# Tuning a minibinder against a DUF302 protein

The target was a protein containing DUF302, a domain of unknown function, and the sequence used may be just one domain of it.

Target sequence: MEYYFNTVLSDTTFEKVVQKTTQALKNEGFGVLTEIDIQNTLRQKLDVHFPNYTILGACNPSFAHKALQVENKIGTMLPCNVIVRKAEDGNIEVAAVNPIASMMGVHNEALMGIAEEVRDKLKRVIEALQENH

Starting design, a 73-residue minibinder: DDEDEDEWLRVNLFGGGSLRVNMNAFDPDNEALMRAMFRRAARTAQLGDLSEDELDAEADAIFRAAAEYRARQ

Here is the predicted structure of the unmutated complex.
Amino acid sequence: MEYYFNTVLSDTTFEKVVQKTTQALKNEGFGVLTEIDIQNTLRQKLDVHFPNYTILGACNPSFAHKALQVENKIGTMLPCNVIVRKAEDGNIEVAAVNPIASMMGVHNEALMGIAEEVRDKLKRVIEALQENH
Amino acid sequence: DDEDEDEWLRVNLFGGGSLRVNMNAFDPDNEALMRAMFRRAARTAQLGDLSEDELDAEADAIFRAAAEYRARQ
Repeated sequence: MEYYFNTVLSDTTFEKVVQKTTQALKNEGFGVLTEIDIQNTLRQKLDVHFPNYTILGACNPSFAHKALQVENKIGTMLPCNVIVRKAEDGNIEVAAVNPIASMMGVHNEALMGIAEEVRDKLKRVIEALQENH
Repeated sequence: DDEDEDEWLRVNLFGGGSLRVNMNAFDPDNEALMRAMFRRAARTAQLGDLSEDELDAEADAIFRAAAEYRARQ
């Protein structure tokens, strides 16, 4: 089981893909609250050159609420991360977490239905980016 | 009109680095959830270098910056 779903997009820019990813997430009910610029972070903390790489913190409030009601420590797994990065060939990759894989250690059956719905939505986000490209 | 793009606020972290907050997703009335998400984002943006107290301070600073930005709009 892979811990992510991904697509690689050609003939586009990093910035356009971040915008399209944010919109695709919205269309599936995820608010993107945060963006972490990893390229800048690595430059500042380690003086390392790194390609464009950002982490989007995506949250579906309804599913987050349901998850917290059945597992009060699940906040350590929130939000769902989706990354956008520039590959060495210049193509742009988007990868979204597979929550089934990330929750393997949680062992709470009440969460599995929620995790499956979130997984299906994130998989659709990735599929939409590829299909609408 | 910016109907195709969200409005982002850049917040510099006092531990170094920065992150952006999506003002279209920011909900000041859900302070506990916003602070929890900012805390986790700060932990990631700092590559794990912050103590628990420093993470709380970063989350508070991010929340206050977003709330102040919203109030000026």

The site centered on the target's strand from G31 to I36. Nearby lay a largely nonpolar patch around C59, L78 and P79, and a helix carrying T41, K45 and L46. The binder paired its second strand with the target's strand through backbone hydrogen bonds and laid its first helix alongside. All structures and changes in binding described here were computed, and none was measured.

1. With A36M, in the binder's first helix, predicted binding was unchanged. The alanine had no lasting contact, while methionine reached the target's G75 and L78. However, binder R40 lost its hydrogen bond to the backbone of target M77, which may have offset the added packing. The starting design was kept.

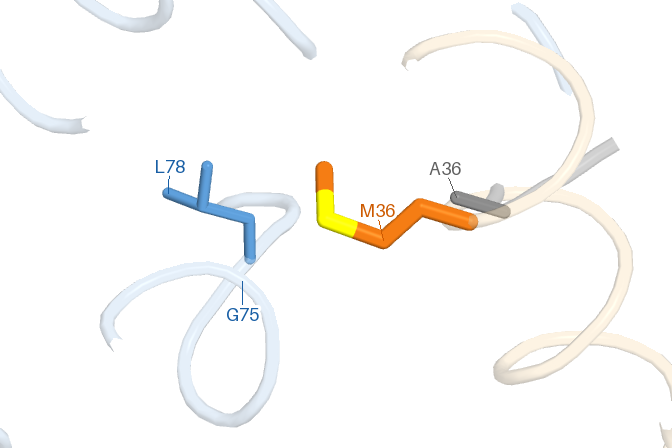
A36M beside the target's G75 and L78, with the old side chain in gray, the new one in orange and target residues in blue. Each close-up shows one of several predicted models, with close polar atoms joined by dashes; the text goes by what most predictions agree on, which may be fewer bonds.

2. A45L, farther along that helix, ranked about level with the starting design. Leucine settled against the target's I36 and T41, which alanine had only grazed. Meanwhile binder A41 lost contact with target T34, and binder L47 with target T41. The extra bulk seemed merely to redistribute the packing, and it was not adopted.

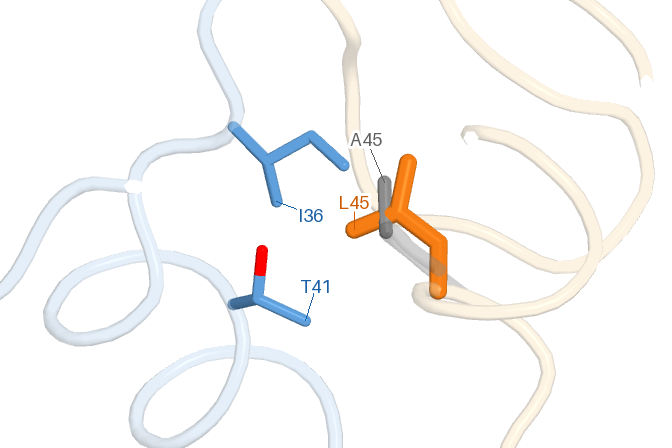
A45L with the target's I36 and T41.

3. Combining A36M with M37L had a positive predicted effect. M36 again met the target's G75 and L78. L37 kept the old methionine's contacts with target L33, C59 and P79 and added L78. The binder's own L33 reached target P61, although binder R40 let go of target M77. Since A36M alone had been neutral, the gain probably came from leucine's fit in this nonpolar patch, by itself or in partnership with M36. Both substitutions were carried forward.

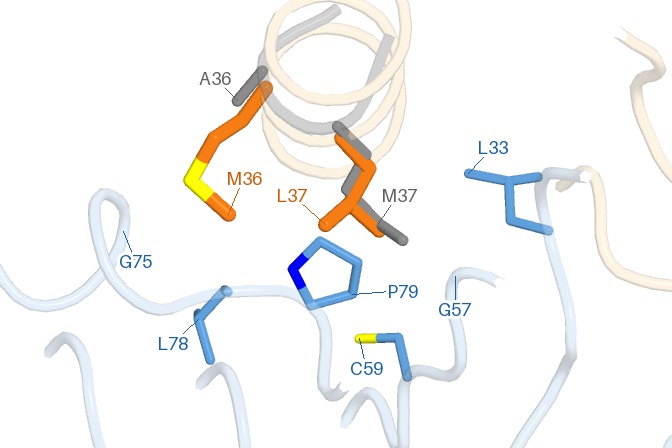
M37L and A36M among the target's L33, C59, G75, L78 and P79.

4. The candidate with W8L and N22W, in the binder's first and second strands, ranked far worse than the best design so far. L8 lost the tryptophan's packing on the target's T34 and E35. W22 kept the backbone pairing with target L33, touched T22 and hydrogen-bonded to E35, but gave up the asparagine's bond to the backbone of V32. Either loss could have mattered, and both substitutions were dropped.

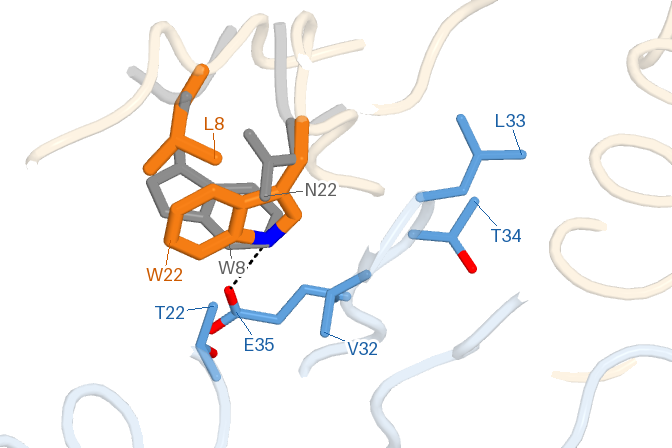
N22W and W8L with the target's T22 and V32 through E35.

5. G17S, in the binder's second strand, improved predicted binding. The glycine's backbone hydrogen bond to target Q44 disappeared, and serine only brushed the target's T41, Q44 and K45. Binder L47 gained packing on target L46, while binder M36 left target G75. These contacts offered no clear explanation, though serine may have steadied the strand by being less flexible than glycine. S17 was retained.

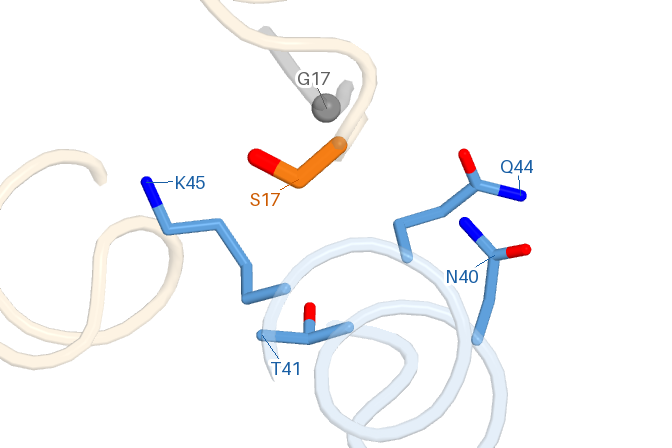
G17S near the target's N40, T41, Q44 and K45.

6. For R40Y, in the first helix, the predicted effect was strongly negative. Arginine had hydrogen-bonded to the backbone of the target's T76 and L78 and rested on P79. Tyrosine instead bonded to the backbone of G75 and lay against G75 and T76. A rigid ring was probably a poor match for this stretch of exposed backbone, so R40 stayed.

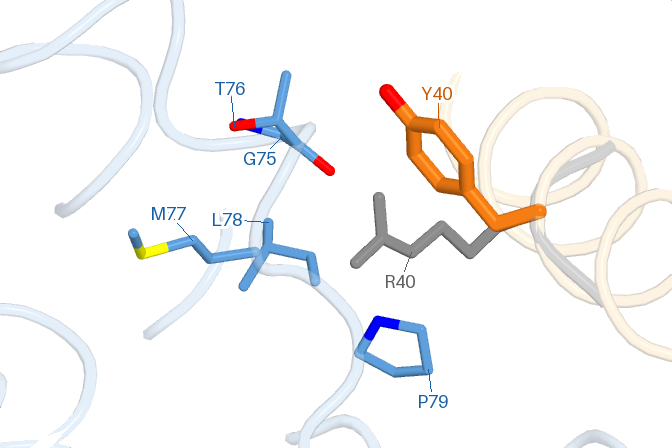
R40Y beside the target's G75 through P79.

7. Together, V21M in the second strand and A41Q in the first helix gave a candidate that was far inferior by the score. M21 packed on the target's L33 and T34, where valine had hardly reached L33. Q41 kept alanine's contacts with target T34 and I36, added P79 and hydrogen-bonded to T34. Elsewhere, binder S18 gained hydrogen bonds, but binder F38 lost target L33, R20 lost packing on target E35, and E5 lost its bond to target Q19. Enlarging two residues that both faced T34 may have crowded the interface. The pair was discarded.

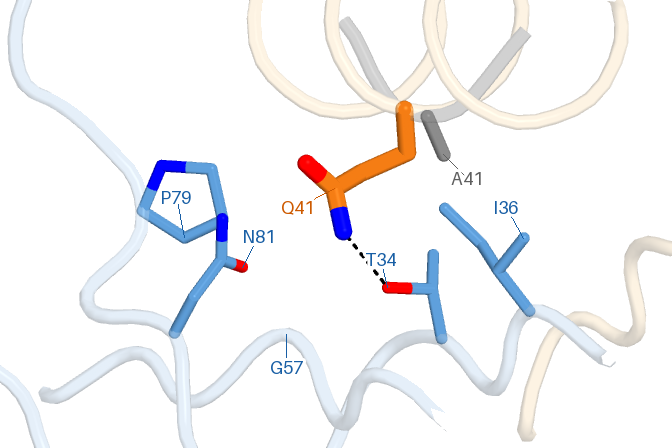
A41Q with the target's T34, I36, G57, P79 and N81.

8. W8L on its own reduced predicted binding. Leucine still touched the target's E35 but did not reach T34. Binder E5 also lost its hydrogen bond to target Q19, while M36 regained target G75. The broad tryptophan ring apparently covered the target's strand better than a smaller side chain could, and W8 remained.

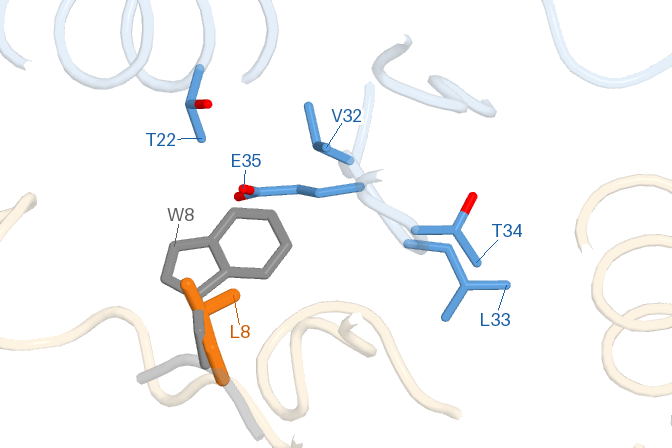
W8L near the target's T22 and V32 through E35.

9. G16T in the second strand, paired with L47H in the loop after the first helix, was expected to make a weaker binder. T16 packed on target Q44, which glycine had scarcely met. H47 held the target's T41 and K45 but lost L46. Binder Q46 lost its hydrogen bond to target K45, although S18 and L19 gained contacts. Polar histidine may have suited this spot less than leucine, but the threonine could also have been responsible. Neither was kept.

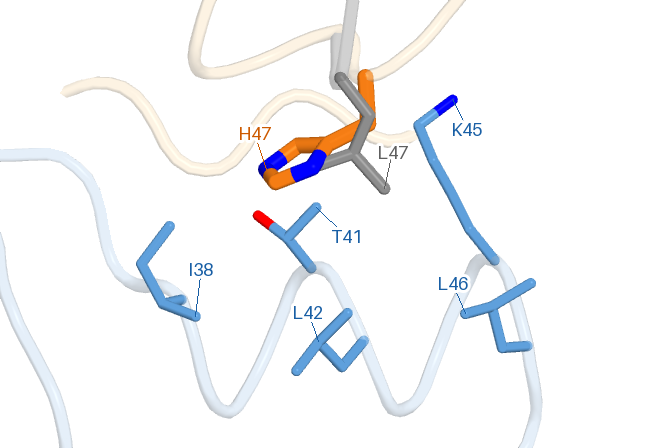
L47H with the target's I38, T41, L42, K45 and L46.

10. N22W alone ranked worse than the best design so far. Tryptophan spread across the target's V32 through E35 and hydrogen-bonded to E35, but the asparagine's bond to the V32 backbone was lost. Binder W8 also lost its packing on target T34 and E35, suggesting that the two rings competed for one surface. That could not be the whole story for candidate 4, which lacked W8, but the V32 bond was missing in both. N22 stayed.

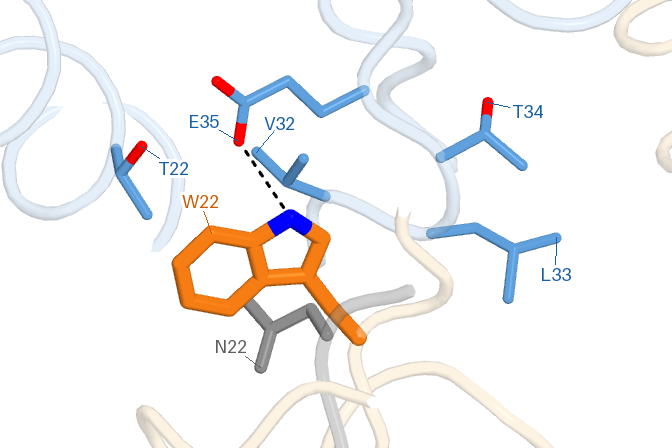
N22W with the target's T22 and V32 through E35.

11. Q46N, at the end of the first helix, was superior by the score. Glutamine had hydrogen-bonded to the target's K45, whereas the shorter asparagine made only glancing contact with it. The contacts did not account for the gain, though an exposed bond to a flexible lysine is often worth little. N46 joined the best design so far.

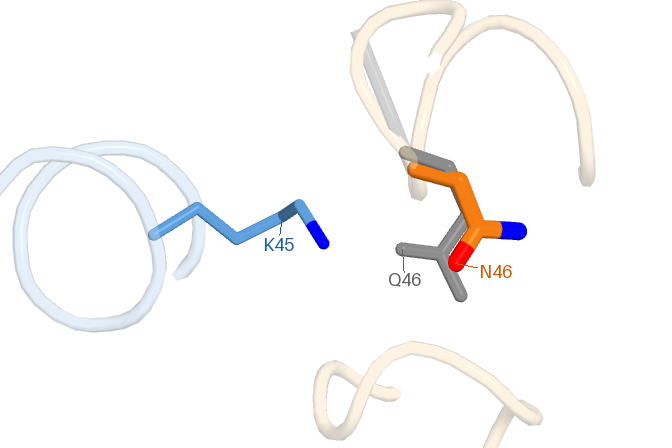
Q46N beside the target's K45.

12. With A41L in the first helix and D49E in the following loop, predicted binding fell sharply. L41 extended alanine's packing on target T34 to I36 and P79, and E49 preserved the salt bridge with target K45. Binder M36 and R40 gained packing, while L47 lost target L46. Leucine may have fitted awkwardly beside the polar T34, or the longer acid may have shifted the loop. The two effects could not be separated, and both substitutions were left behind.

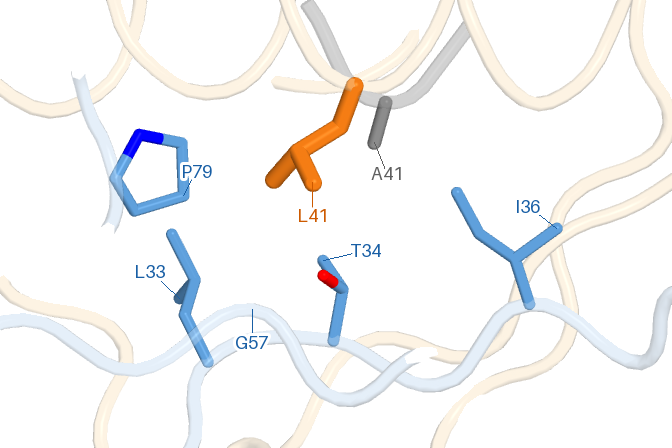
A41L among the target's L33, T34, I36, G57 and P79.

13. A25V, in the loop after the second strand, was expected to give a stronger binder. Valine kept alanine's packing on the target's G31 and L33 and added V32. Glycine has no side chain, so the target plausibly had room there for a slightly larger nonpolar group. V25 was carried forward.

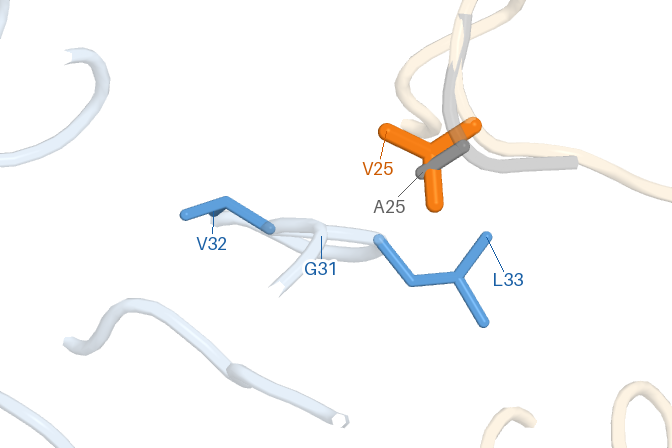
A25V against the target's G31, V32 and L33.

14. L50A, in the loop after the first helix, made no appreciable difference to predicted binding. Neither leucine nor alanine had sustained contact with the target, so trimming this side chain removed nothing from the interface. L50 was left in place.

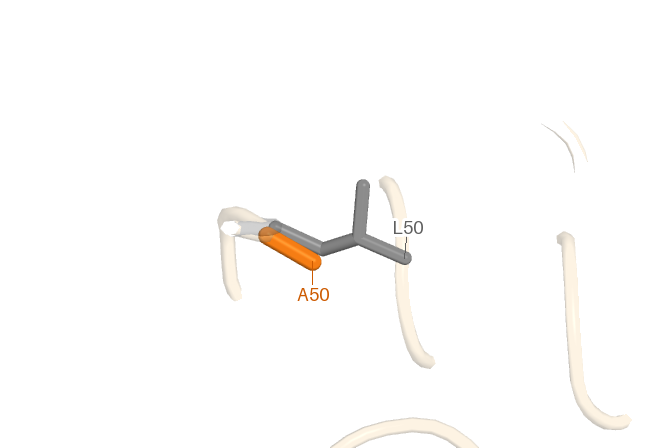
L50A, with no target residue close enough to be drawn.

15. The predicted effect of L33M, in the binder's first helix, was neutral. Leucine had packed on the target's C59 and P61, and methionine moved over to A64. One nonpolar resting place seemed about as good as the other, and the binder kept its leucine.

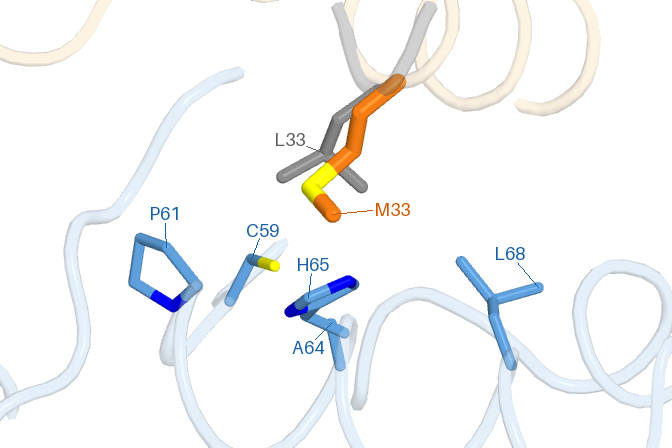
The binder's L33M near the target's C59, P61, A64, H65 and L68.

16. R40N with A41Q, adjacent in the first helix, ranked better than the best design so far. Arginine had hydrogen-bonded to the backbone of the target's T76 and L78, and asparagine bonded to that of G75 and L78. Where alanine had touched only target T34, Q41 packed on T34, I36 and P79 and hydrogen-bonded to T34 and N81. Glutamine could thus fill space as leucine had in candidate 12 while also satisfying polar neighbors. Yet A41Q had been part of the much poorer candidate 7, so any benefit probably depended on the surrounding residues. Both substitutions were adopted, with credit going to the pair.

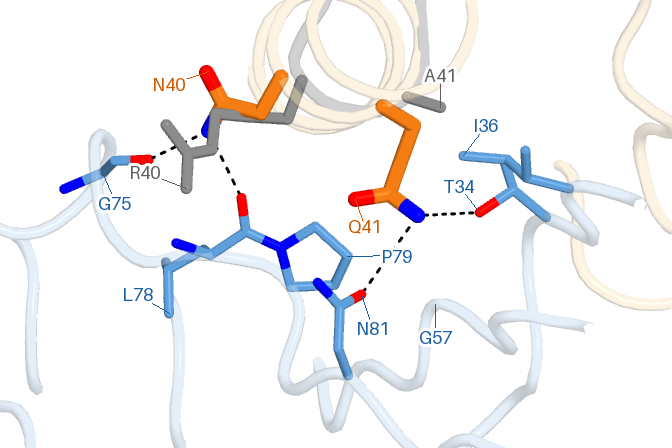
R40N and A41Q with the target's T34, I36, G75, L78, P79 and N81.

17. N46Q, which reversed the substitution of candidate 11, left predicted binding essentially unchanged. Glutamine restored the hydrogen bond to target K45 that asparagine lacked. The bond again brought no evident benefit, and asparagine's earlier advantage did not recur in this later design. N46 was kept.

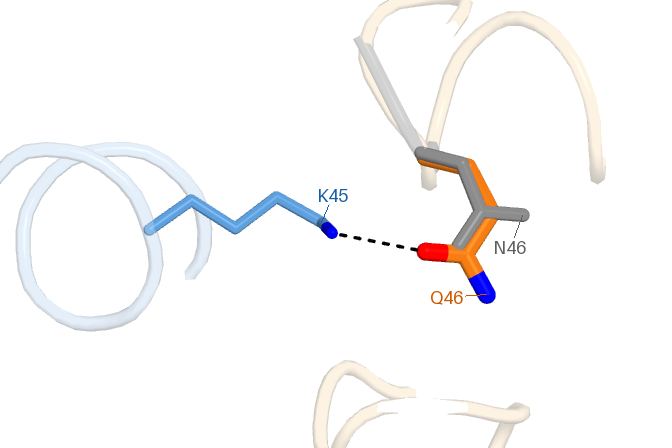
N46Q beside the target's K45.

18. D4P near the binder's N-terminus, together with F38D in the first helix, had a negative predicted effect. Proline lost the aspartate's marginal contact with target Q19. F38 had packed on the target's L33 and T34, while D38 only skimmed L33. Putting a charge in place of a ring at this nonpolar contact was the likelier cause, although it was not tested alone. Both were rejected.

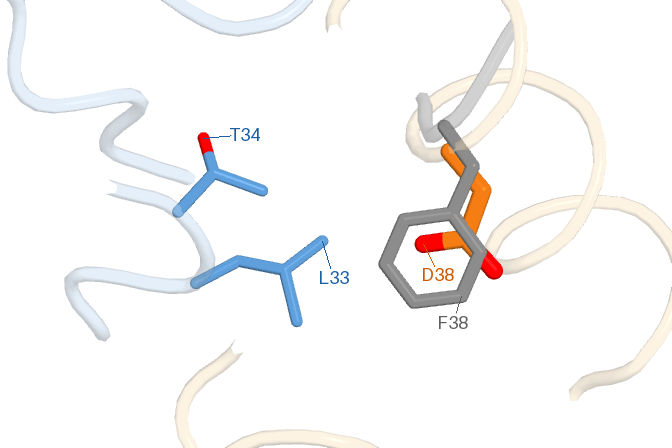
F38D with the target's L33 and T34.

19. R20N, in the second strand, ranked about the same as the best design so far. Asparagine lost the salt bridge with target E35 but maintained the backbone pairing and packing with it. Binder L19 also gained contact with the target's T34 and I36. The salt bridge was either dispensable or compensated by that packing, and R20 stayed.

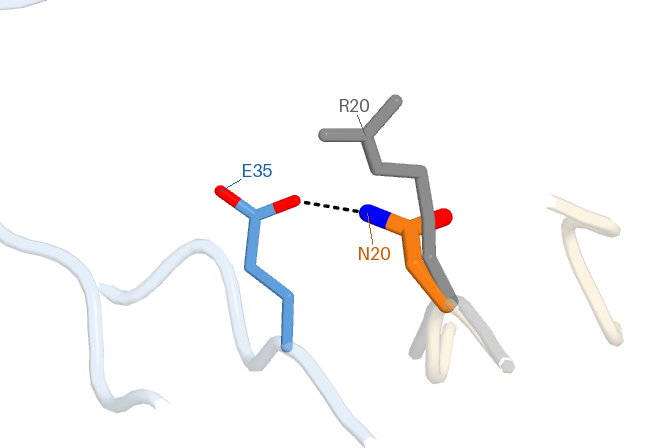
R20N beside the target's E35.

The best design overall was candidate 16, which carried G17S, A25V, A36M, M37L, R40N, A41Q and Q46N. It ranked far better than the starting design, and its interface was predicted with confidence.

Final sequence: DDEDEDEWLRVNLFGGSSLRVNMNVFDPDNEALMRMLFRNQARTANLGDLSEDELDAEADAIFRAAAEYRARQ

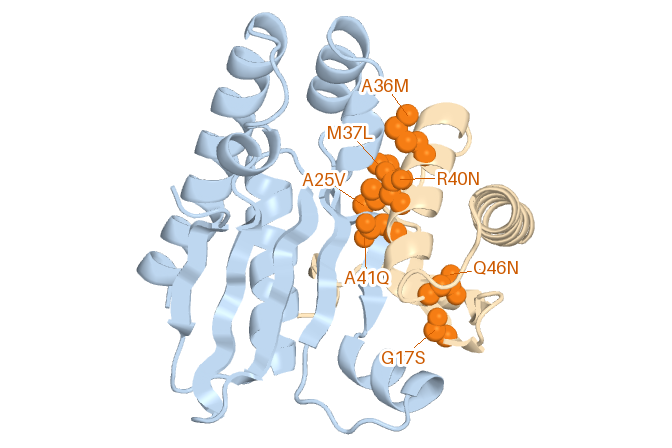
The final complex, with the target in pale blue, the binder in pale orange and side chains that differ from the start as orange spheres.

For this target, the predictions favored backbone pairing from binder positions 20 and 22 to the target's E35 and L33. They preferred asparagine at 22, bonded to the target's V32 backbone, a broad aromatic ring at 8 and valine at 25. On the helix, they favored L37 with M36 over the target's nonpolar patch, and probably F38 against the target's L33 and T34. Next to these, the preferred pair was polar, with N40 bonding to target backbone and Q41 to target T34 and N81.

Toward the edge, the best design had L47 against the target's helix, and salt bridges from D6 to target K26 and D49 to target K45. Serine was preferred to glycine at 17, for unclear reasons. Binder positions 20, 33, 45 and 50 tolerated the alternatives tried, and 46 showed no consistent preference.

The predictions argued against shrinking W8 or placing a bulky ring at 22 or 40. With less certainty, because each came in a pair, they also disfavored methionine at 21, aspartate at 38, leucine at 41 and histidine at 47. Added bulk looked most useful where it left neighboring contacts and hydrogen bonds to the target's backbone intact.